A glutamate on one of the strands of a bacterial pleckstrin homology domain-containing protein from Bacillota marked the site in this nanobody design. A histidine and a lysine lay to one side of it, and a tyrosine and a proline-rich loop to the other. All structures and all gains or losses in binding here came from computation, not experiment.

Target: MIDFKDSRFIITDKKSNTNVHKNIQAMLNDEERVVEFYVSEKFPVPSEILFTTKRIIICTYEDPELPIFSFLPYSKFIAFSVKNFNQDELENELELYSYYINKMSFEFPGRYDLSLIAKLIGNAIG

Starting nanobody: EVQLVESGGGVVQPGGSLRLSCVASRITFPLYLMAWYRQTPGNQRDWLATITFYDIAFYADSVKGRFTVSRDNAKNTVYLQMNSLRPEDTALYYCRDLDDGYWGQGTLVTVSS

The two are predicted to dock like this:
Amino acid sequence: MIDFKDSRFIITDKKSNTNVHKNIQAMLNDEERVVEFYVSEKFPVPSEILFTTKRIIICTYEDPELPIFSFLPYSKFIAFSVKNFNQDELENELELYSYYINKMSFEFPGRYDLSLIAKLIGNAIG
Amino acid sequence: EVQLVESGGGVVQPGGSLRLSCVASRITFPLYLMAWYRQTPGNQRDWLATITFYDIAFYADSVKGRFTVSRDNAKNTVYLQMNSLRPEDTALYYCRDLDDGYWGQGTLVTVSS
């Protein structure tokens, strides 16, 4: 599946961005680094979601034997919004807007601080 | 060349539990995707579960809620915890390296009524 139109990913876990498997490392550009690494266990499909210095890489498991990697450059979005609470009882949220996708959203447990990824996306969009 | 060795199979009564292990050797890095399959005589191998290097797990509907896949990357080992076993779970169980397509030799599970 590659259709991200009006999509919503519910983040359930965060992984180390310094223990990135060689298979993922091989897909990065020369100076590109993984900054944040998240997991969505169920919704909309099980996914590994990487925010790099340049783009979002989403590994989706609609077919658990054959994952699909999608590459979403920050520079191709036209706007974004961030809800960044500092409490476990509230969800944090990132929304990205483009003409093609309309809206793509990521919902995070409130304990996850979105400041770094907001800075990366803001620098790329302007 | 990856070598996969399954273990932990045996004979168990219905409702019982077993834990299978799959040890990967002859590798330079832990494998990214590992899966469990099973095969009954005269049938193709059925996919049961997949686990990623990052511990995301997937299950076939037939085993969801009864089977749990897990992994220990430091030991290059993948596990299949099988609970509430039924006679129809009787099969030869294989682990598979989904990165390169290699199979183990299988471990037999028999659920006797």
């Amino acid at each position: 599946m590659i259709d991200f139109k009006d999509s919503r990913f519910i983040i359930t876990d965060k992984k180390s961005n310094t223990n990135v498997h060689k298979n993922i490392q091989a897909m990065l550009n020369d100076e590109e680094r993984v900054v944040e690494f998240y997991v969505s266990e169920k919704f909309p499909v099980p996914s590994e979601i990487l925010f790099t210095t340049k783009r979002i890489i989403i590994c989706t498991y609609e077919d658990p034997e054959l994952p699909i990697f999608s590459f979403l450059p920050y520079s191709k979005f036209i706007a974004f919004s961030v809800k960044n609470f500092n409490q476990d009882e509230l969800e944090n949220e990132l929304e990205l807007y483009s003409y093609y996708i309309n809206k793509m959203s990521f919902e995070f447990p409130g304990r996850y601080d979105l400041s770094l990824i907001a800075k990366l996306i803001g620098n790329a969009i302007g | 060349e990856v070598q996969l060795v399954e273990s932990g199979g045996g004979v168990v009564q219905p409702g019982g539990s077993l834990r299978l292990s799959c040890v990967a050797s002859r590798i330079t890095f832990p494998l990214y995707l590992m899966a469990w399959y099973r095969q009954t005589p005269g049938n193709q191998r059925d996919w049961l579960a997949t686990i990623t290097f990052y511990d995301i797990a997937f299950y076939a509907d037939s085993v969801k809620g009864r089977f749990t896949v897990s992994r220990d990357n430091a030991k290059n080992t993948v596990y299949l915890q099988m609970n509430s076993l039924r006679p129809e779970d009787t099969a030869l169980y294989y682990c598979r390296d989904l990165d390169d397509g290699y199979w183990g030799q299988g471990t037999l599970v028999t659920v006797s009524s």

Numbering runs sequentially along each chain, without an antibody scheme. At the start, the nanobody's CDR1 lay against target His21 and Lys22, and CDR2 covered the strands around target Glu48 and Tyr61. Framework Tyr37 and Trp47, with Leu98 of CDR3, met the target loop holding Pro64 and Glu65. Each step was compared with the reference, meaning the best design up to then. Throughout, swapped residues belong to the nanobody and the residues they touch belong to the target.

The first step was Phe29Met + Tyr32Arg + Ile56Phe. Phe29 had rested on target Lys22, Tyr32 had hydrogen-bonded to His21, Glu48 and Tyr61, and Ile56 had covered Val39 and Glu48. Predicted binding was weaker, and the starting design remained the reference. The variant could not be placed reliably, leaving the cause unclear.

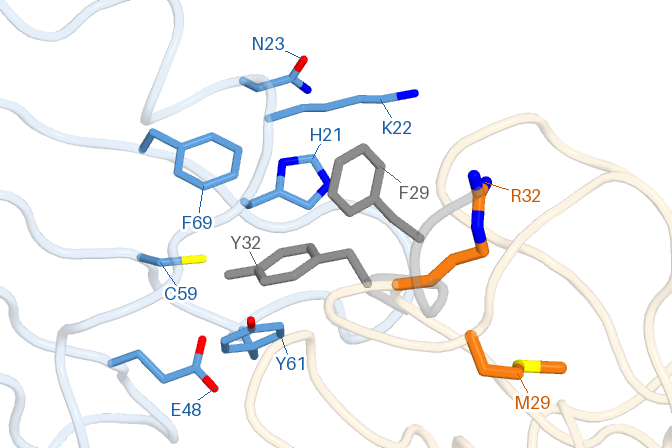
Tyr32Arg and Phe29Met near target His21, Lys22 and Glu48, with old side chains gray, new ones orange and target residues blue. These views use one predicted model apiece and draw its polar contacts as dashes; the text counts only contacts that most of the models share.

Leu31Thr + Tyr54Met changed a CDR1 leucine that grazed target His21 and a CDR2 tyrosine that touched Lys15, Ile24 and Phe37 and bonded to the backbone of Asn19 and His21. The modelled interface improved greatly, making this the reference. In a shifted pose, Thr31 lay along Val20, His21 and Lys22, forming a backbone-to-backbone bond with the last. Met54 packed against Lys15, Phe37 and Glu48 and gained a backbone hydrogen bond to Glu48. A flexible, unbranched side chain may have let CDR2 settle onto the strands, though either swap could have contributed.

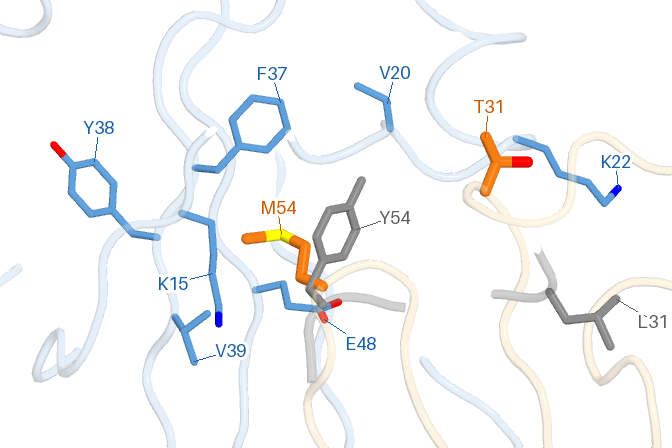
Tyr54Met and Leu31Thr with target Lys15, Lys22, Phe37 and Glu48.

Next came Thr31Leu + Phe53Tyr, replacing that threonine and a CDR2 ring that lay on target Val20, His21, Glu48 and Cys59. Computed binding went down, and neither swap was kept. Leu31 found no lasting partner, Tyr53 turned toward Thr18 and Asn19, and nanobody Met54 lost its bond to Glu48. Loosening both loops probably explained the decline.

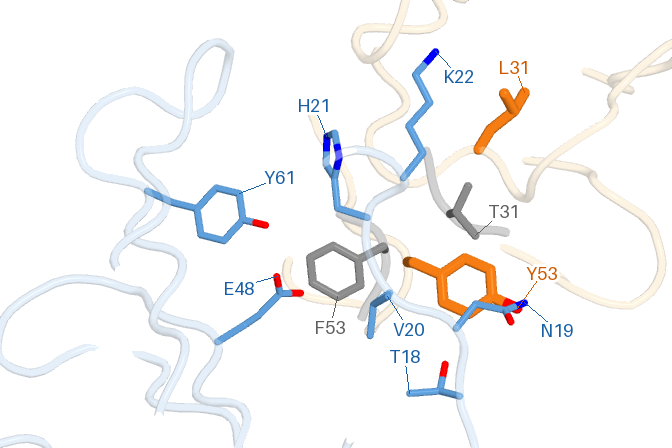
Phe53Tyr and Thr31Leu beside target Thr18, Asn19 and His21.

In Phe58Gly + Leu98Ile + Asp100Ala, the outgoing Phe58 had covered target Pro46, Tyr61 and Pro64, Leu98 had skimmed Pro64 and Glu65, and Asp100 had formed a salt bridge with Lys22. Predicted binding was much weaker, and the set was dropped. No dependable pose emerged. Removing a hydrophobic contact and a charge pair together was a plausible cause.

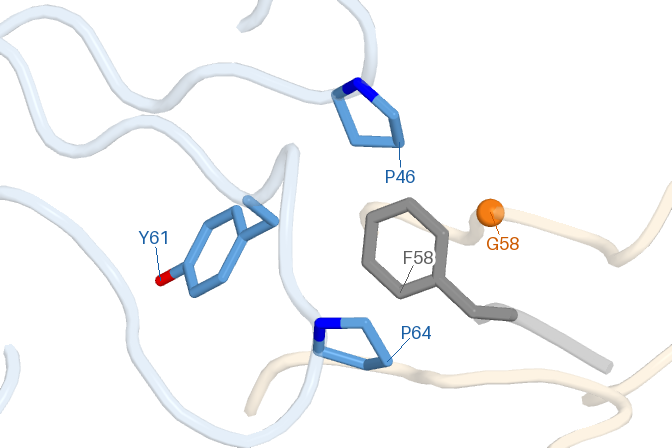
Phe58Gly opposite target Pro46, Tyr61 and Pro64.

Pro30Val + Thr50Arg replaced a proline touching target Asn19 and a CDR2 threonine hydrogen-bonded to the backbone of Pro64. The modelled interface deteriorated sharply, so the reference stood. With no trustworthy arrangement to inspect, one could only suspect that arginine crowded the target loop or that CDR1 missed the proline's rigidity.

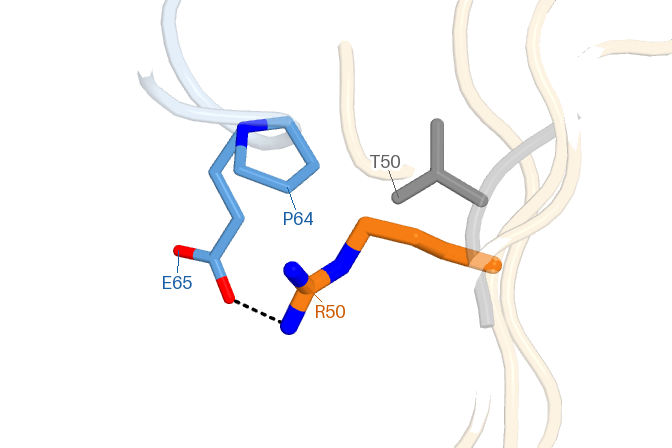
Thr50Arg next to target Pro64 and Glu65.

Pro30Leu + Leu33His + Thr50Arg altered the same two positions, plus a CDR1 leucine lying on target His21, Tyr61 and Pro67. Computed binding fell steeply, and these swaps were discarded. The placement was again uncertain. Both this step and the previous one removed Pro30 and introduced Arg50, so those effects could not be separated.

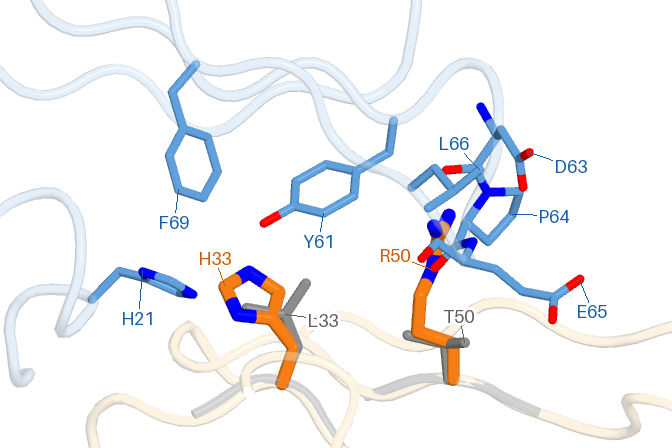
Leu33His and Thr50Arg, laid onto the reference pose, near target His21, Tyr61 and Pro64.

Phe53His + Ile56Leu exchanged the ring on target Val20, His21, Glu48 and Cys59 and the aliphatic side chain on Val39 and Glu48. Predicted binding was about the same, and the reference was retained. His53 held only Val20 and His21, while Leu56 kept the isoleucine's partners. Nanobody Met54 lost its bond to Glu48 but reached Thr18. Similar shapes apparently made the pair tolerable.

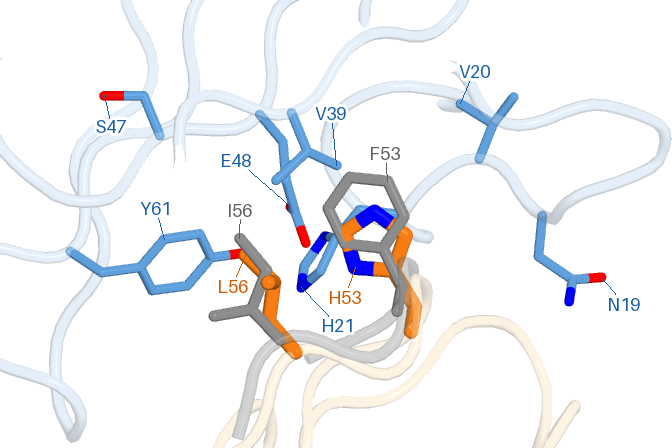
Phe53His and Ile56Leu with target Val20, His21, Val39 and Glu48.

Before Tyr32Gln + Met54Val, the tyrosine had leaned on target Lys22 and the methionine on Lys15, Phe37 and Glu48. The step brought a large drop in computed binding and was set aside. Gln32 still touched Lys22, but Val54 no longer met Glu48, and nanobody Phe53 left Glu48 and Cys59. The short, branched valine may have unseated CDR2.

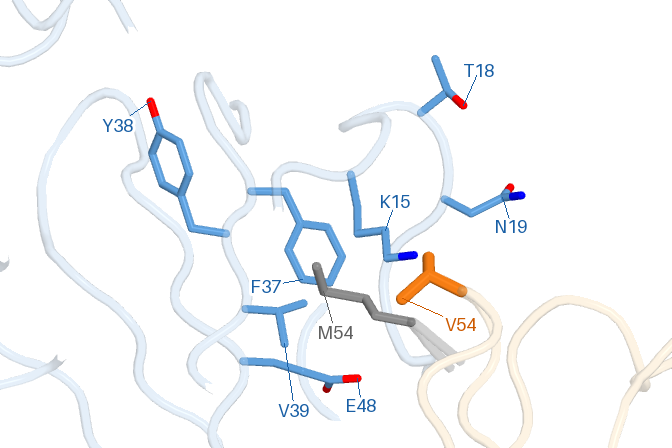
Met54Val among target Lys15, Phe37 and Glu48.

Tyr32Gln + Thr52Leu + Phe58Met involved the tyrosine on target Lys22, a CDR2 threonine that bonded to Glu48 and touched Tyr61, and the ring over Pro46, Tyr61 and Pro64. Predicted binding was far weaker, and nothing was carried forward. The complex had no well-defined geometry. Leucine lacks the hydroxyl that had bonded to Glu48, which offered one possible reason.

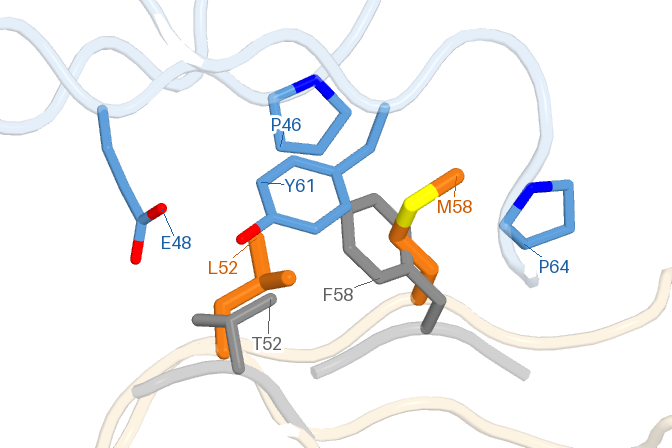
Phe58Met and Thr52Leu facing target Pro46, Glu48, Tyr61 and Pro64.

Phe29Gln + Ala57Arg + Phe58Leu changed two residues without a regular target partner, along with that same ring over Pro46, Tyr61 and Pro64. The modelled interface improved, and the variant became the reference. Gln29 reached Lys22, Arg57 stayed clear of the target, and Leu58 kept the ring's contacts. Nanobody Phe53 gained Ile24 and Met54 gained Tyr38, while Thr31 came away. The proline-lined patch seemed not to need an aromatic partner, although no single swap could be credited.

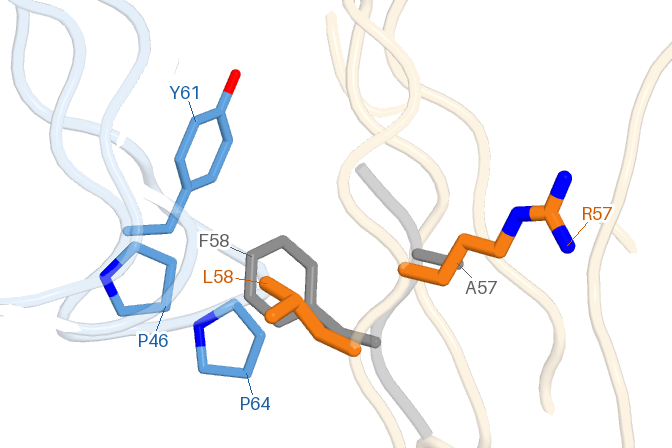
Phe58Leu and Ala57Arg with target Pro46, Tyr61 and Pro64.

Thr52Val + Met54Asn + Leu98Gln followed. Thr52 had bonded to target Glu48, Met54 had spanned Lys15, Phe37, Tyr38, Val39 and Glu48, and Leu98 had touched Glu65. Computed binding went down markedly, leaving the reference in place. No credible pose resulted, perhaps because valine could not donate a side-chain hydrogen bond and asparagine was too short and polar for the strand surface.

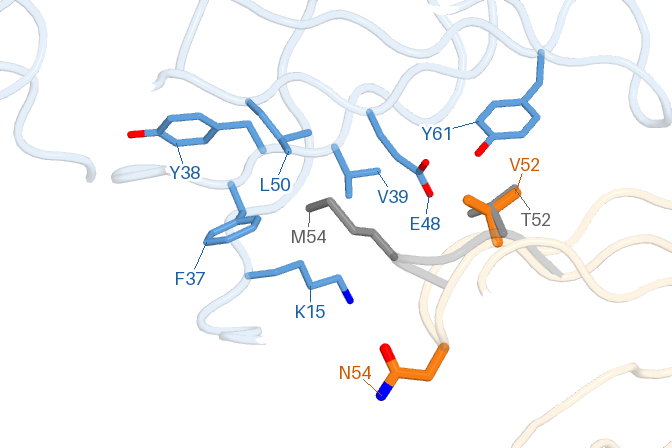
Met54Asn and Thr52Val, laid onto the reference pose, near target Phe37, Val39 and Glu48.

Leu58Val + Asp100Asn shortened the side chain on target Pro46, Tyr61 and Pro64 and neutralized the partner of Lys22. The modelled interface deteriorated severely, and the pair was rejected. The nanobody shifted, Val58 fell short of Tyr61, and Asn100 made no persistent contact. Both reach and charge probably mattered.

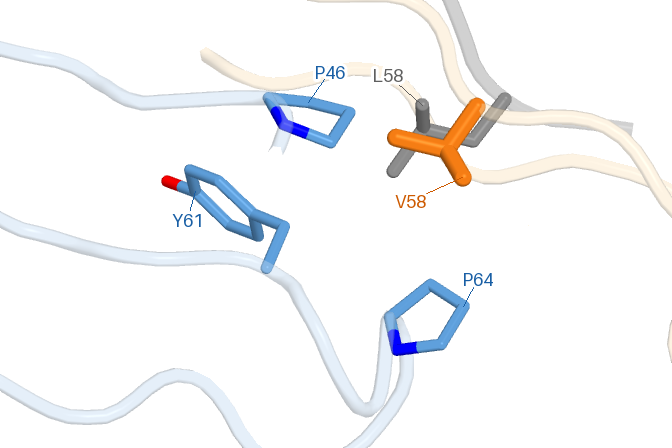
Leu58Val beside target Pro46, Tyr61 and Pro64.

With Phe53Val + Leu98Lys + Asp100Met, the residues replaced were the ring on target His21, Ile24, Glu48 and Leu50, the leucine on Glu65 and the aspartate paired with Lys22. Predicted binding was weaker, so the reference held. Val53 sat by Asn19, Val20 and His21, with a backbone bond to Glu48. Lys98 bonded to the backbone of Glu65, and Met100 merely lay against Lys22. The new bonds apparently did not repay the missing ring and salt bridge.

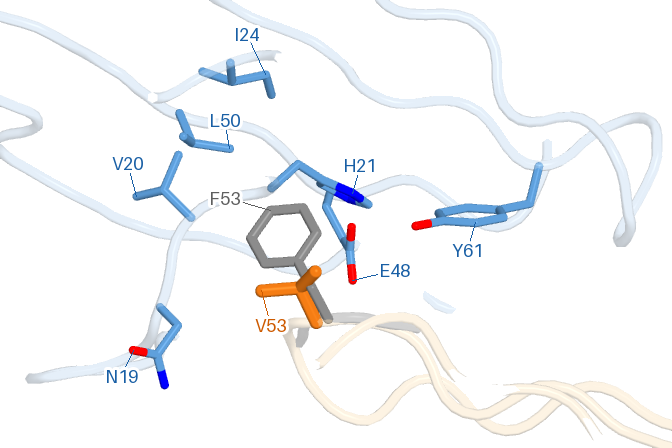
Phe53Val with target Asn19, Val20, His21 and Glu48.

Met54Tyr + Leu58Phe restored two starting residues, in place of the methionine across target Lys15, Phe37, Tyr38, Val39 and Glu48 and the leucine on Pro46, Tyr61 and Pro64. Computed binding dropped a long way, and both were discarded. Phe58 kept the same partners, but the pose moved as Tyr54 returned to the backbone of Asn19 and His21, giving up the bond to Glu48. Since Phe58 had been present during the earlier large gain, position 54 was the likelier cause.

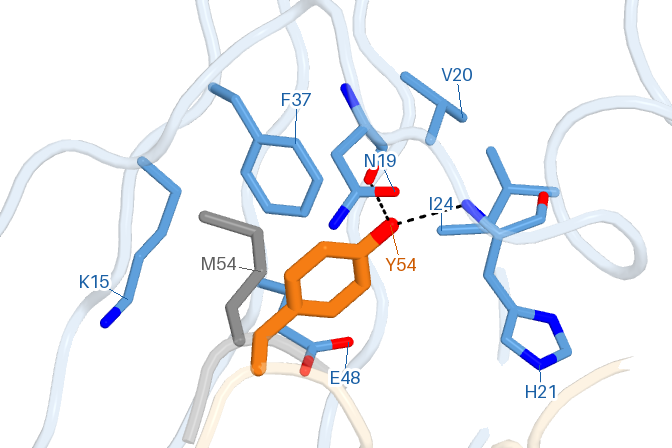
Met54Tyr near target Asn19, His21, Phe37 and Glu48.

Gln29His + Leu33Phe + Leu98Arg altered residues resting on target Lys22, on Tyr61 and Pro67, and on Glu65, respectively. The modelled interface deteriorated, and the reference was unchanged. All kept their partners, and Arg98 bonded to the backbone of Glu65. However, nanobody Thr50 lost its bond to Pro64, as it had in the Lys98 variant. A long basic side chain here may have disturbed the fit against that loop.

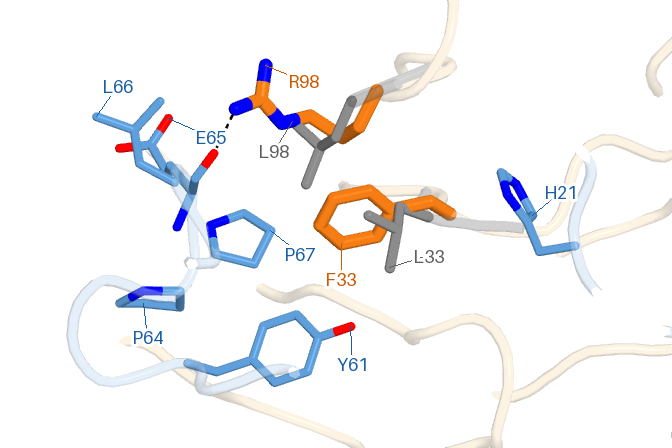
Leu33Phe and Leu98Arg with target Tyr61, Glu65 and Pro67.

In Tyr32Gln + Asp55Ser + Ile56Val, the tyrosine had touched target Val20 and His21, the aspartate had brushed Glu48, and the isoleucine had covered Val39, Pro46, Ser47 and Glu48. Predicted binding was much weaker, and none was adopted. The pose was too uncertain to explain this, though every variant carrying Gln32 had fared badly.

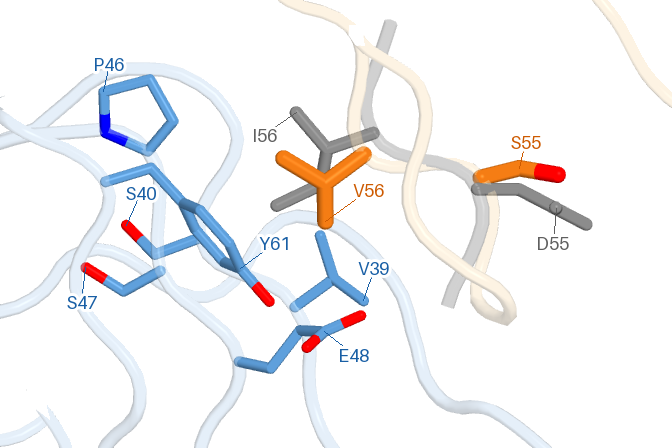
Ile56Val and Asp55Ser near target Val39, Pro46 and Glu48.

Phe53Tyr + Met54Phe + Asp99Ala changed the ring on target His21, Ile24, Glu48 and Leu50, the methionine across the strands, and a CDR3 aspartate that bonded to His21 and touched Lys22. Computed binding fell heavily, so the reference stayed. In a displaced pose, Tyr53 kept only His21, Phe54 lacked the backbone bond to Glu48, and Ala99 just grazed Asn23. Nanobody Asp100 also lost its salt bridge. A ring at 54 again seemed to favor a different seating.

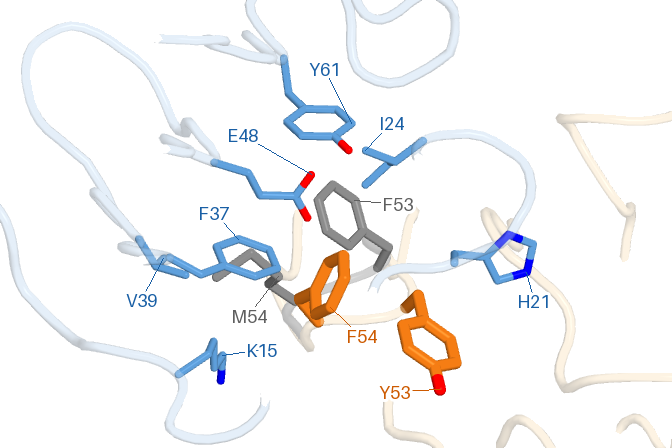
Met54Phe and Phe53Tyr with target His21, Ile24, Phe37 and Glu48.

Thr31Asn + Phe53Tyr + Leu58Ile replaced a threonine by then detached from the target, the ring on His21, Ile24, Glu48 and Leu50, and the leucine on Pro46, Tyr61 and Pro64. Predicted binding was stronger, and this became the reference. Tyr53 packed against His21, Glu48, Cys59 and Phe69 and made a backbone bond to Glu48. Ile58 kept the leucine's partners, and Asn31 lightly touched Asn19 and His21. Nanobody Gln29 bonded to the backbone of Val20, and Met54 reached Leu50. Tyr53 had appeared in two poorer variants, so any benefit probably depended on its neighbors.

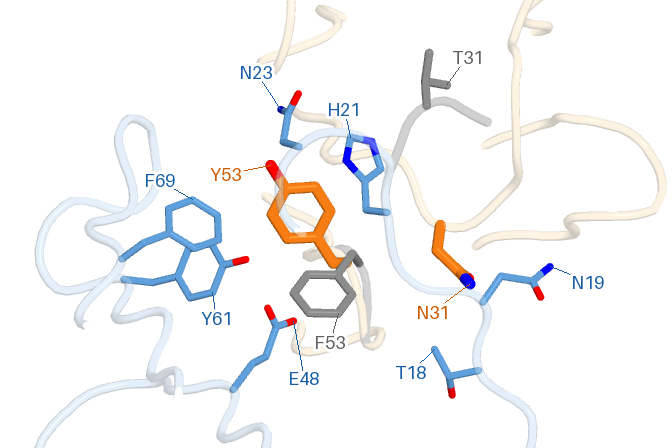
Phe53Tyr and Thr31Asn near target Asn19, His21, Glu48 and Phe69.

Thr50Val + Tyr53Val + Asp100Lys removed the hydroxyl bonded to target Pro64, the ring on His21, Glu48, Cys59 and Phe69, and the charge paired with Lys22. The modelled interface deteriorated greatly, and the swaps were not kept. The pose shifted, Val50 only packed against Pro64, and Val53 kept the bond to Glu48 but missed Cys59 and Phe69. Lys100 scarcely met Lys22, whose like charge probably repelled it.

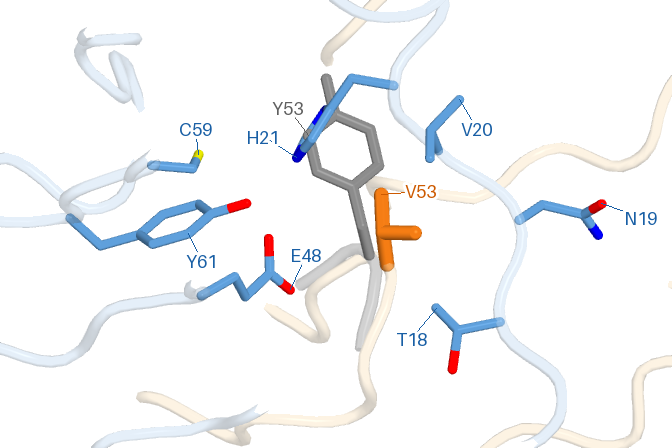
Tyr53Val with target Val20, His21, Glu48 and Cys59.

The best design overall was the one made by Thr31Asn + Phe53Tyr + Leu58Ile. Relative to the start, it carried Phe29Gln + Leu31Asn + Phe53Tyr + Tyr54Met + Ala57Arg + Phe58Ile. Its predicted binding was far stronger, and its interface was modelled with confidence.

Final nanobody: EVQLVESGGGVVQPGGSLRLSCVASRITQPNYLMAWYRQTPGNQRDWLATITYMDIRIYADSVKGRFTVSRDNAKNTVYLQMNSLRPEDTALYYCRDLDDGYWGQGTLVTVSS

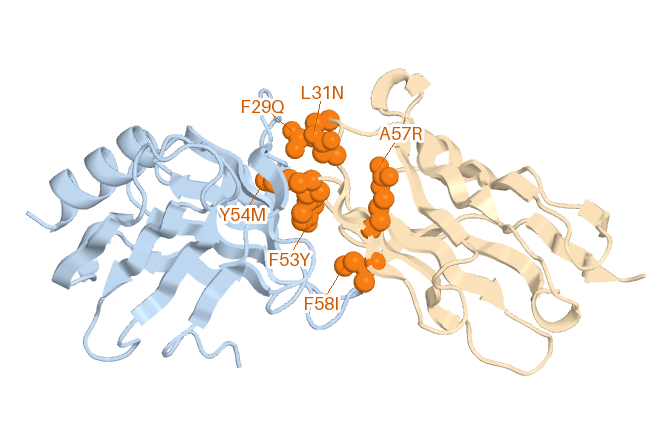
The whole final complex, with the target pale blue, the nanobody pale orange and side chains differing from the start as orange spheres.

The predictions favored a CDR2 seated around target Glu48, which bonded to nanobody Thr52 and to the backbone at 53 and 54. They preferred a ring at 53 and a long, flexible methionine at 54, across target Phe37, Val39 and Leu50. Isoleucine or leucine suited 56, beside target Val39, and 58, over Pro46, Tyr61 and Pro64. On one flank, nanobody Leu33, Tyr37, Trp47, Thr50 and Leu98 held the target stretch from Tyr61 to Pro67. On the other, Gln29 and Asp99 gave polar partners to the segment around target His21, and Asp100 paired with Lys22.

Because swaps always came in groups, the cautions were inferences. The predictions disfavored designs with aromatic or short side chains at nanobody position 54, valine at 53, valine or glycine at 58, or a basic residue at 98. They also disfavored those that replaced Tyr32, lost the hydroxyl at 50 or 52, or gave up the negative charge facing target Lys22.